The binder covers a helical surface of ribosome recycling factor from unclassified Enterobacteriaceae, where a strip of aliphatic side chains runs among arginines, lysines and acidic residues. It is a minibinder of 64 residues in three helices. All structures and binding effects described here come from modelling, and none is an experimental observation.

Target sequence: MLENVVTENKKLMLNVYNSFKKKINKIFVGRTSTKILDDILINCYGTNISLNKVSHIILIDFNTIKINLFDISLINIVKNSIIKSNLNLTVYILNNDIIINLPQINEKRRKELIKNVRCESENGRILIRKIRRESNLKIKTMHKNKIISIDIKNKMEEDVQDETDIYIRKINIKLIKKEKELLLI

Starting binder: SIEEFLESDDPFDREFFKYLLEYYKDRYEDYKNGDGSNSSDDAKEVLKDLADMIEILEEILAAQ

Predicted complex (target, then binder):
Amino acid sequence: MLENVVTENKKLMLNVYNSFKKKINKIFVGRTSTKILDDILINCYGTNISLNKVSHIILIDFNTIKINLFDISLINIVKNSIIKSNLNLTVYILNNDIIINLPQINEKRRKELIKNVRCESENGRILIRKIRRESNLKIKTMHKNKIISIDIKNKMEEDVQDETDIYIRKINIKLIKKEKELLLI
Amino acid sequence: SIEEFLESDDPFDREFFKYLLEYYKDRYEDYKNGDGSNSSDDAKEVLKDLADMIEILEEILAAQ
Repeated sequence: MLENVVTENKKLMLNVYNSFKKKINKIFVGRTSTKILDDILINCYGTNISLNKVSHIILIDFNTIKINLFDISLINIVKNSIIKSNLNLTVYILNNDIIINLPQINEKRRKELIKNVRCESENGRILIRKIRRESNLKIKTMHKNKIISIDIKNKMEEDVQDETDIYIRKINIKLIKKEKELLLI
Repeated sequence: SIEEFLESDDPFDREFFKYLLEYYKDRYEDYKNGDGSNSSDDAKEVLKDLADMIEILEEILAAQ
């Protein structure tokens, strides 16, 4: 009884949104996805350092990333770390830079990815509204059982609706951002 | 928030947001005029979602 319905509602909606974000971020965008390299660690200088701390990572073409290392002596260590990351990338060295070719996305694949993003956004919104409905049912039951007054019921339902609106808008903004990534290539 | 979209004054961004706005306006009209199989409370929520998308895009375009 210490954690009320509104607090649980916020927690559940946050979890849905975080799951949605993970699904959307997994959708690969070849042209703009230097983020595919964000998790790569380089064992150098006696510790593991993020690739972006030891290099400039630049998109030079819609499917091509150039890595310019601050310390060129690391070039083979970095190349091997990228190959070991199992990202199925073509990696080679050119003019003391590391060149990575990403898988290409044709127009049909792009349209498929946009459809998938839109579908996942709809599923996310459906799950948010399901949580709202379940929370409102609990609140209604608490009022029927005289655990809460009508004034408290109305406030709790307002809080649940406000949280619903926040997460629906968050999903919609994330969708527009991902659509921009996919359509402007 | 929409503030991250406002940091770009690229003319292609404005044309992109105009394209998306027309897309979601068309989906709104298609869904509103669609068959009765989607006339439930779920259909009202879909129309609300499309309206929210339209509103976000209009806010972005008006700020530019």

The target's nonpolar strip includes Ile173, Leu175, Ile176, Leu183 and Leu184, while Arg118, Arg125 and Arg129 lie alongside. Each design is made from the baseline, the best binder up to that point, and compared with it.

## Design 1: D52L

When D52L is introduced, the predicted complex is about as tight as before, and the baseline stays. Asp52, on binder helix 3, only grazes the target's Asn172. Leucine brushes both Asn172 and Ile168 of the target, apparently burying too little surface to matter.

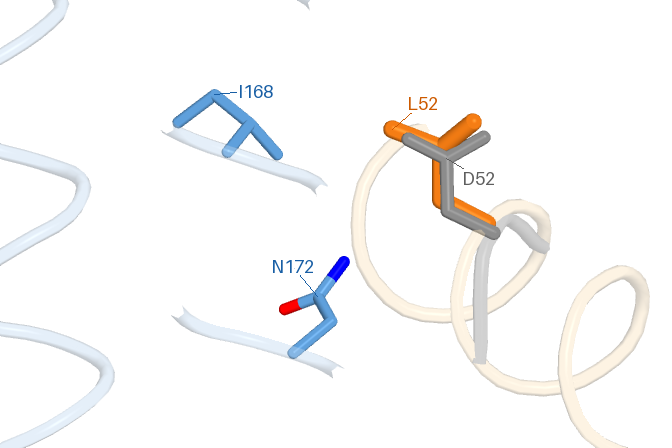
D52L beside target Ile168 and Asn172, with the old side chain gray, the new one orange and target residues blue. The close-ups each come from a single predicted structure, whose polar contacts are dashed; a bond that most other predictions lack is treated as absent in the text.

## Design 2: E45D

Swapped into the baseline, E45D does not appreciably alter predicted binding and is not kept. Glu45 of binder helix 3 lies against target Arg129 and forms salt bridges with it and Arg132. The shorter aspartate holds on to Arg129 but loses Arg132, which suggests that the latter pairing contributes little.

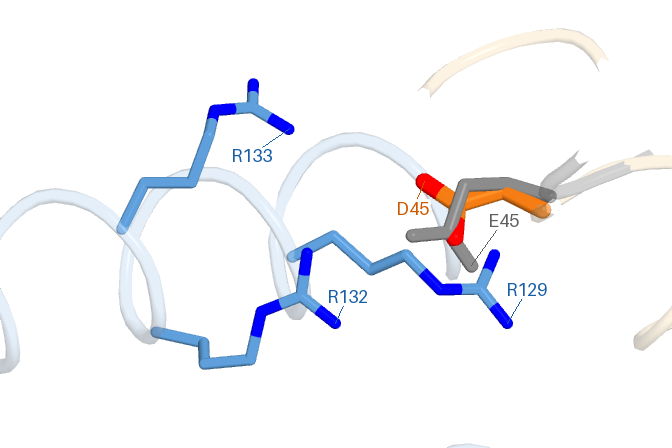
E45D with target Arg129, Arg132 and Arg133.

## Design 3: K48E

There is reason to expect that K48E makes binding neither stronger nor weaker, so the binder keeps Lys48. Reversing this helix 3 charge removes a salt bridge to target Asp165 and leaves a glancing contact with target Arg129. Meanwhile the binder's Glu55 picks up a salt bridge to target Arg169, which may offset the loss.

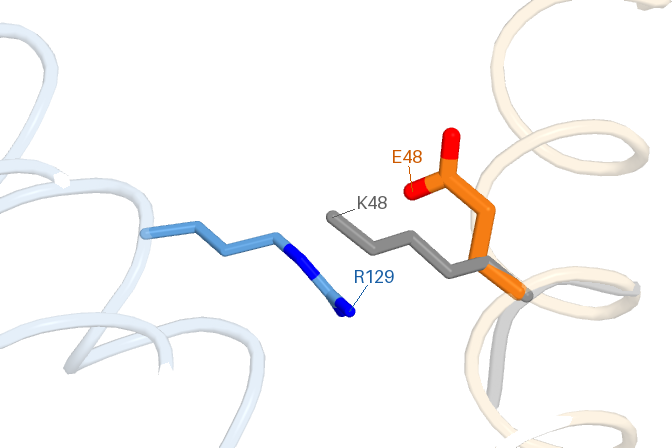
K48E near target Arg129, with the old binder laid onto the new pose.

## Design 4: D52F

The D52F variant seems, in the model, to bind far less strongly than the baseline and is dropped. Where aspartate only skimmed target Asn172, the ring presses against target Asp165 and Ile168, and the binder's Phe5 comes away from target Ile173. Since leucine is tolerated here, loss of the charge is an unlikely cause. More plausibly, the bulky ring shifts the way the binder sits.

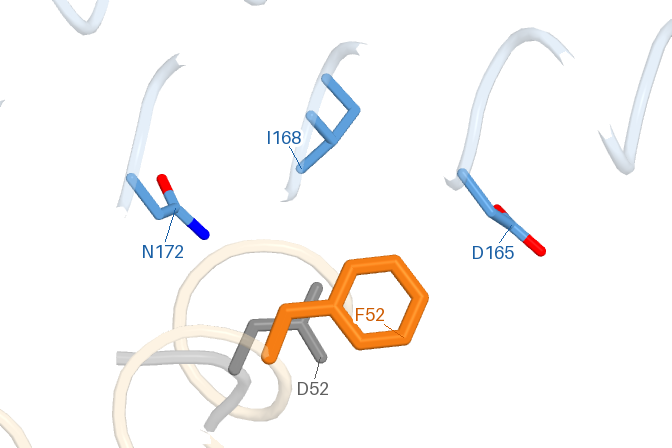
D52F with target Asp165, Ile168 and Asn172.

## Design 5: V46I

V46I is likely a wash for predicted binding, and valine stays. Neither side chain at this helix 3 position makes a lasting contact with the target, so the extra carbon has no evident way to help.

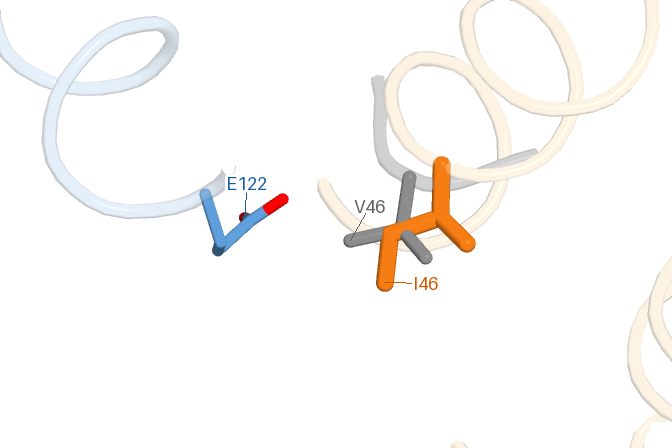
V46I with target Glu122.

## Design 6: F17L/L20F/E45Q/I56Y

When F17L/L20F/E45Q/I56Y is introduced, the predicted complex is far weaker, and none of these replacements is retained. In the baseline, Phe17 of binder helix 2 lightly touches target Ile176 and Lys180, and its neighbour Leu20 rests on target Glu179. On helix 3, Glu45 pairs with target Arg129 and Arg132, while Ile56 nestles among target Arg169, Asn172, Ile173 and Ile176.

The variant cannot be placed reliably on the target, so its contacts are unknown. Aromatic rings at binder positions 20 and 56 could crowd the interface, but no single replacement can be blamed.

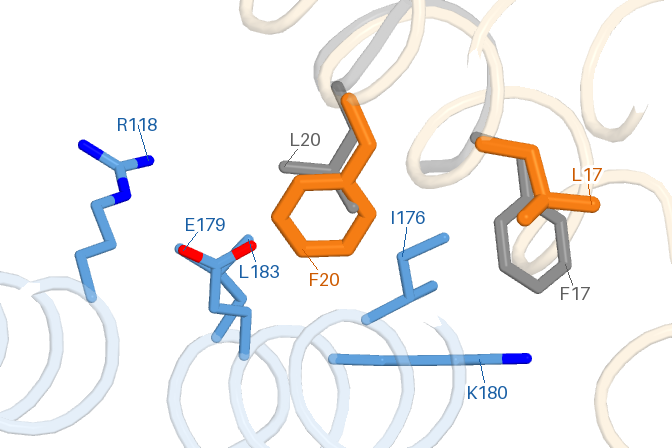
L20F and F17L with target Arg118, Ile176, Glu179, Lys180 and Leu183.

## Design 7: Y24H

Swapped into the baseline, Y24H severely impairs predicted binding and is discarded. Tyr24 on binder helix 2 lies against target Glu179 and hydrogen bonds to it, whereas the histidine variant has no well-defined binding position. Histidine can also donate a hydrogen bond, but it is shorter and probably cannot reproduce tyrosine's combination of reach and packing.

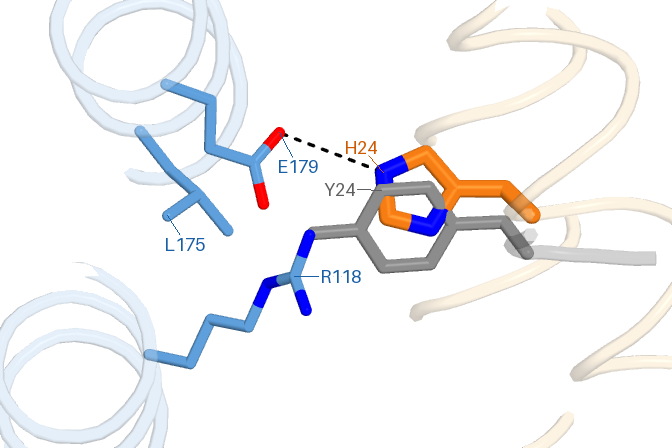
Y24H with target Arg118, Leu175 and Glu179.

## Design 8: M53F

There is reason to expect that M53F makes binding weaker, so methionine stays. Met53 of binder helix 3 fits against target Asn172, Leu175 and Ile176. Phenylalanine keeps those partners and adds target Arg125, so the contacts alone do not explain the decline. A flexible methionine may simply follow this surface better than a rigid ring.

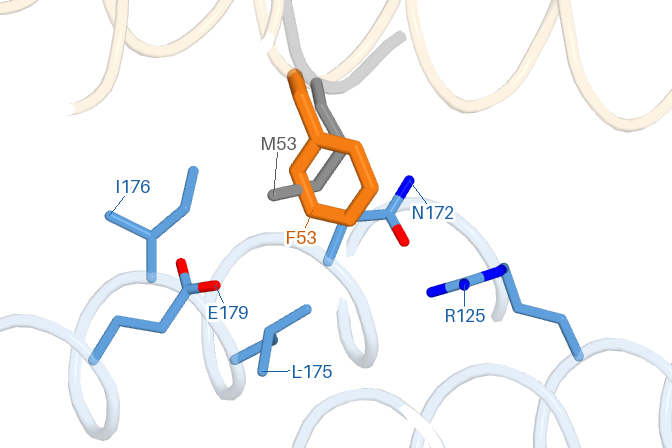
M53F with target Arg125, Asn172, Leu175, Ile176 and Glu179.

## Design 9: F16L/Y19I/I56Y/E59D

It seems from the prediction that F16L/Y19I/I56Y/E59D binds far less strongly than the baseline, and the set is rejected. Beforehand, Phe16 of binder helix 2 covers target Glu179, Lys180, Leu183 and Leu184, and the binder's Tyr19 just reaches Leu183. On helix 3, Ile56 fills the patch around target Ile173, and Glu59 pairs with target Arg169.

No dependable arrangement of the complex emerges afterwards. I56Y also appears in design 6, which makes it a suspect, but it is never tested alone.

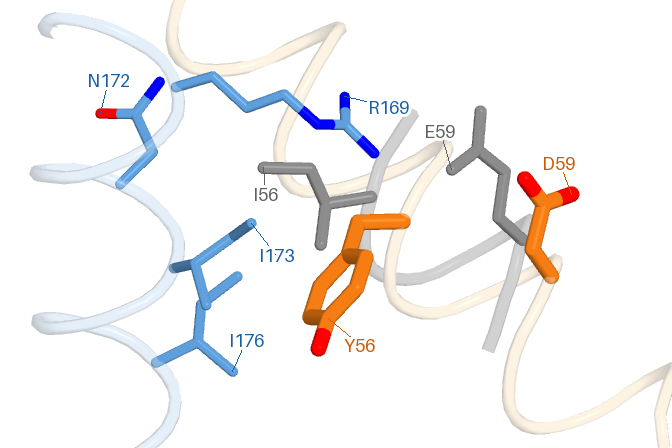
I56Y and E59D with target Arg169, Asn172, Ile173 and Ile176.

## Design 10: L20H

L20H is likely a large setback for predicted binding, and the binder keeps Leu20. Leucine leans on target Glu179, while histidine lies against target Leu183 instead. The binder also loses the packing of Tyr24 against target Glu179 and of Phe5 against target Ile173. A polar ring in place of this aliphatic side chain appears to unsettle the interface well beyond its own position.

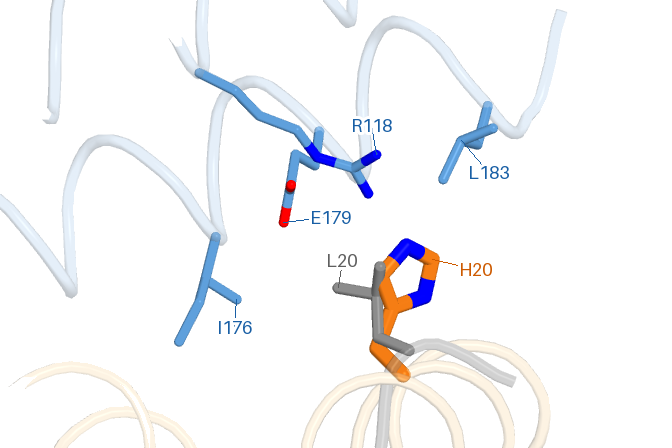
L20H with target Arg118, Ile176, Glu179 and Leu183.

## Design 11: D13S

When D13S is introduced, the modelled complex is tighter, and this design becomes the baseline. Asp13, early in binder helix 2, forms a salt bridge with target Lys180, and serine makes a hydrogen bond to the same lysine. That exchange does not obviously account for a gain. One possibility is that a small neutral hydroxyl meets the lysine at a lower cost in shed water than a carboxylate does.

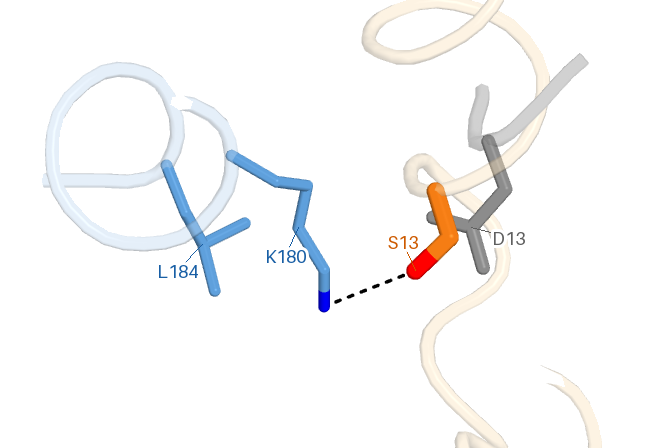
D13S with target Lys180 and Leu184.

## Design 12: A43V

Swapped into the new baseline, A43V leaves predicted binding essentially unchanged and is not carried forward. Neither alanine nor valine at this helix 3 site engages the target consistently, and the binder seems to absorb the added bulk.

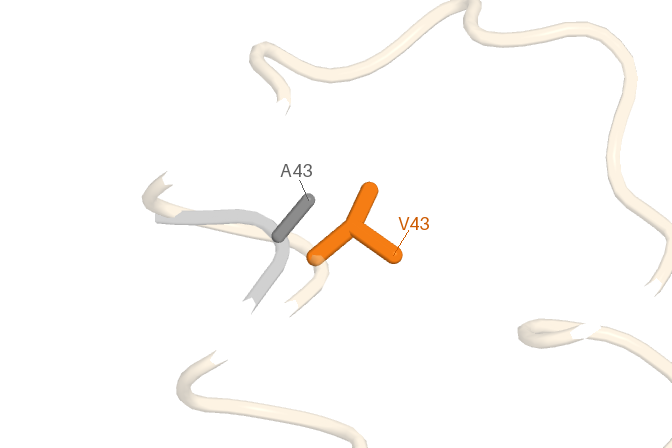
A43V, with no target residue close enough to be drawn.

## Design 13: L47V

L47V can be expected to make binding neither stronger nor weaker, so leucine remains. This position on binder helix 3 is also away from the target before and after, and shortening it removes nothing from the interface.

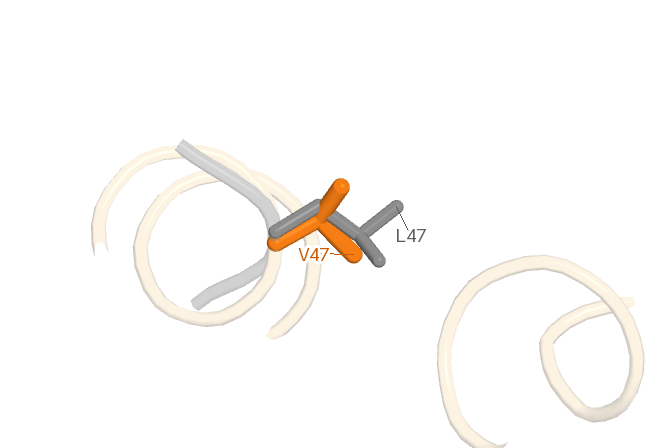
L47V, with no target residue near enough to show.

## Design 14: E3D

The E3D variant seems to bind about as strongly as the baseline in the model and is set aside. The replacement preserves the negative charge near the start of binder helix 1, and neither acid has a regular partner on the target.

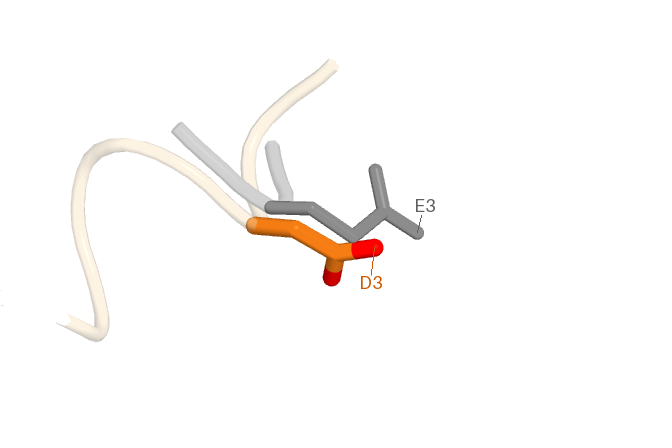
E3D, with no target residue within drawing distance.

## Design 15: F5L/F12S/E45N/I54V

F5L/F12S/E45N/I54V is likely an improvement in predicted binding, and the whole set joins D13S in the baseline. On binder helix 1, Leu5 keeps phenylalanine's contacts with target Ile173 and Lys177 but gives up Ile176. On helix 2, Ser12 just reaches target Leu184, where Phe12 had no persistent contact. On helix 3, Asn45 still lies against target Arg129, without glutamate's salt bridges to Arg129 and Arg132, and position 54 remains off the interface.

Elsewhere, the binder's loop residue Ser8 gains a hydrogen bond to target Lys180. Binder Lys48 loses its salt bridge to target Asp165, and binder Asp52 loses a salt bridge to target Arg169 and a hydrogen bond to target Asn172, both present in the preceding baseline. With so much given up, the contacts do not readily explain the gain, and it cannot be assigned to any one replacement.

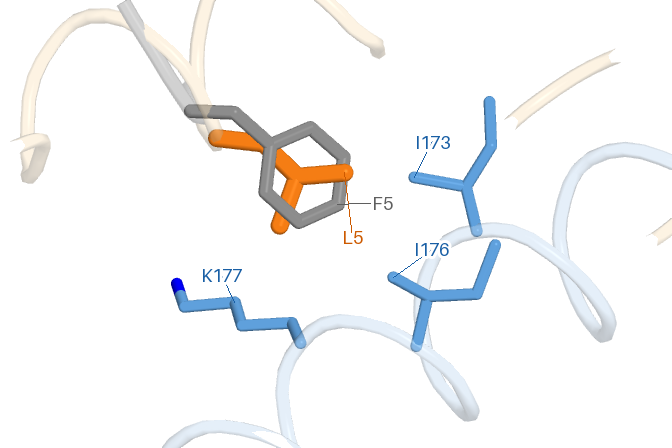
F5L with target Ile173, Ile176 and Lys177.

## Design 16: F16A

When F16A is introduced, the computed complex is tighter, and alanine enters the baseline. By now Phe16 of binder helix 2 rests on target Leu183 and Leu184, and alanine reaches both with only a methyl group. Binder Glu4 gains a salt bridge to target Lys177, and binder Asp52 recovers its links to target Arg169 and Asn172. Removing the ring may let the helices settle more favorably along the target.

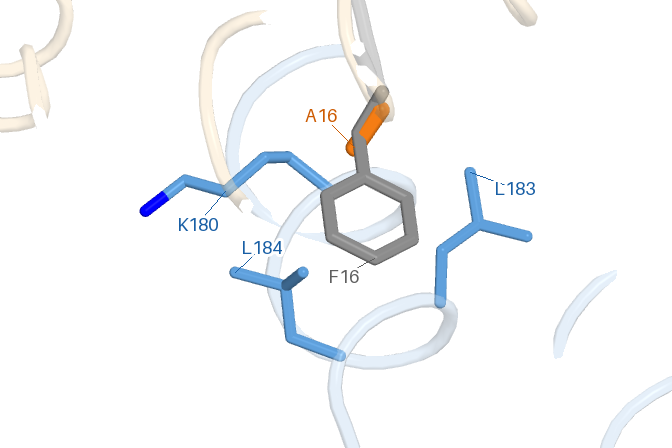
F16A with target Lys180, Leu183 and Leu184.

## Design 17: S8N

Swapped into the baseline, S8N makes no clear difference to predicted binding, and serine stays. Ser8 in the binder's loop hydrogen bonds to target Lys180, which asparagine merely brushes. That bond therefore appears to be dispensable.

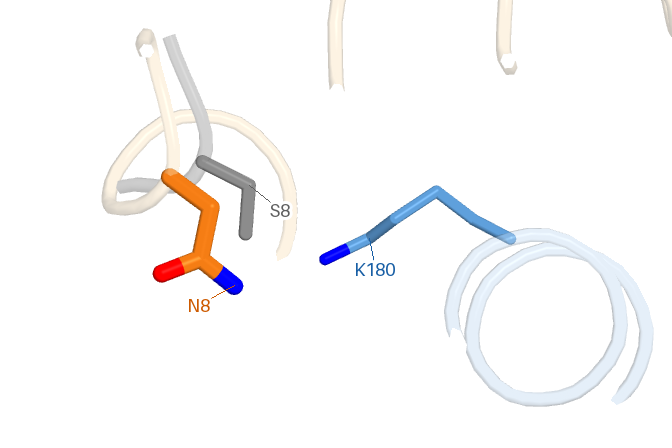
S8N with target Lys180.

## The resulting binder and its site

The best binder overall is design 16, which carries F5L/F12S/D13S/F16A/E45N/I54V. It is predicted to bind far better than the starting binder, and its interface is modelled with confidence.

Final binder: SIEELLESDDPSSREAFKYLLEYYKDRYEDYKNGDGSNSSDDAKNVLKDLADMVEILEEILAAQ

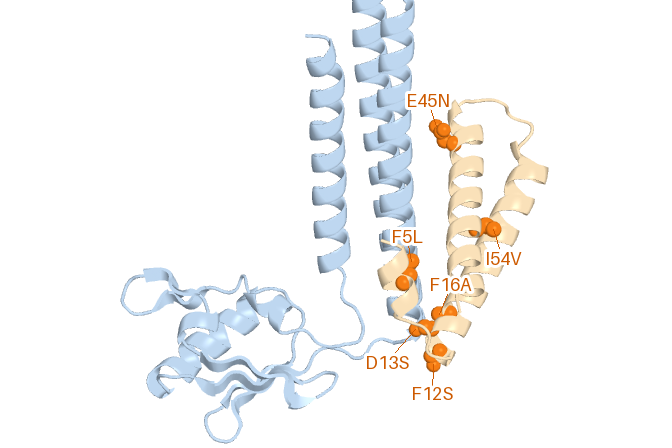
The whole final complex, with the target pale blue, the binder pale orange and side chains that differ from the start as orange spheres.

The predictions favor a closely fitted core. The clearest preferences in the binder are an aliphatic Leu20 against target Glu179, Lys180 and Leu183, a Tyr24 long enough to hydrogen bond to Glu179, and a flexible Met53 against target Asn172, Leu175 and Ile176. Binder Phe17, Ile56 and Leu57 also surround target Ile176, and binder Tyr23 hydrogen bonds to target Arg118, though their individual worth is untested. Toward target Lys180, Leu183 and Leu184, small side chains are favored, with serine at binder position 13 and alanine at 16.

Around that core, the modelled binder meets the target's arginines with acidic or polar groups: its Asp49 pairs with Arg125 and Arg129, its Asn45 hydrogen bonds to Arg129, and its Asp52, Glu55 and Glu59 gather around Arg169. The salt bridges from binder positions 45 and 48 appear negotiable, and conservative single replacements off the interface bring no predicted benefit. What the predictions advise against is phenylalanine at 52 or 53, histidine at 20 or 24 and, less certainly, tyrosine at 56.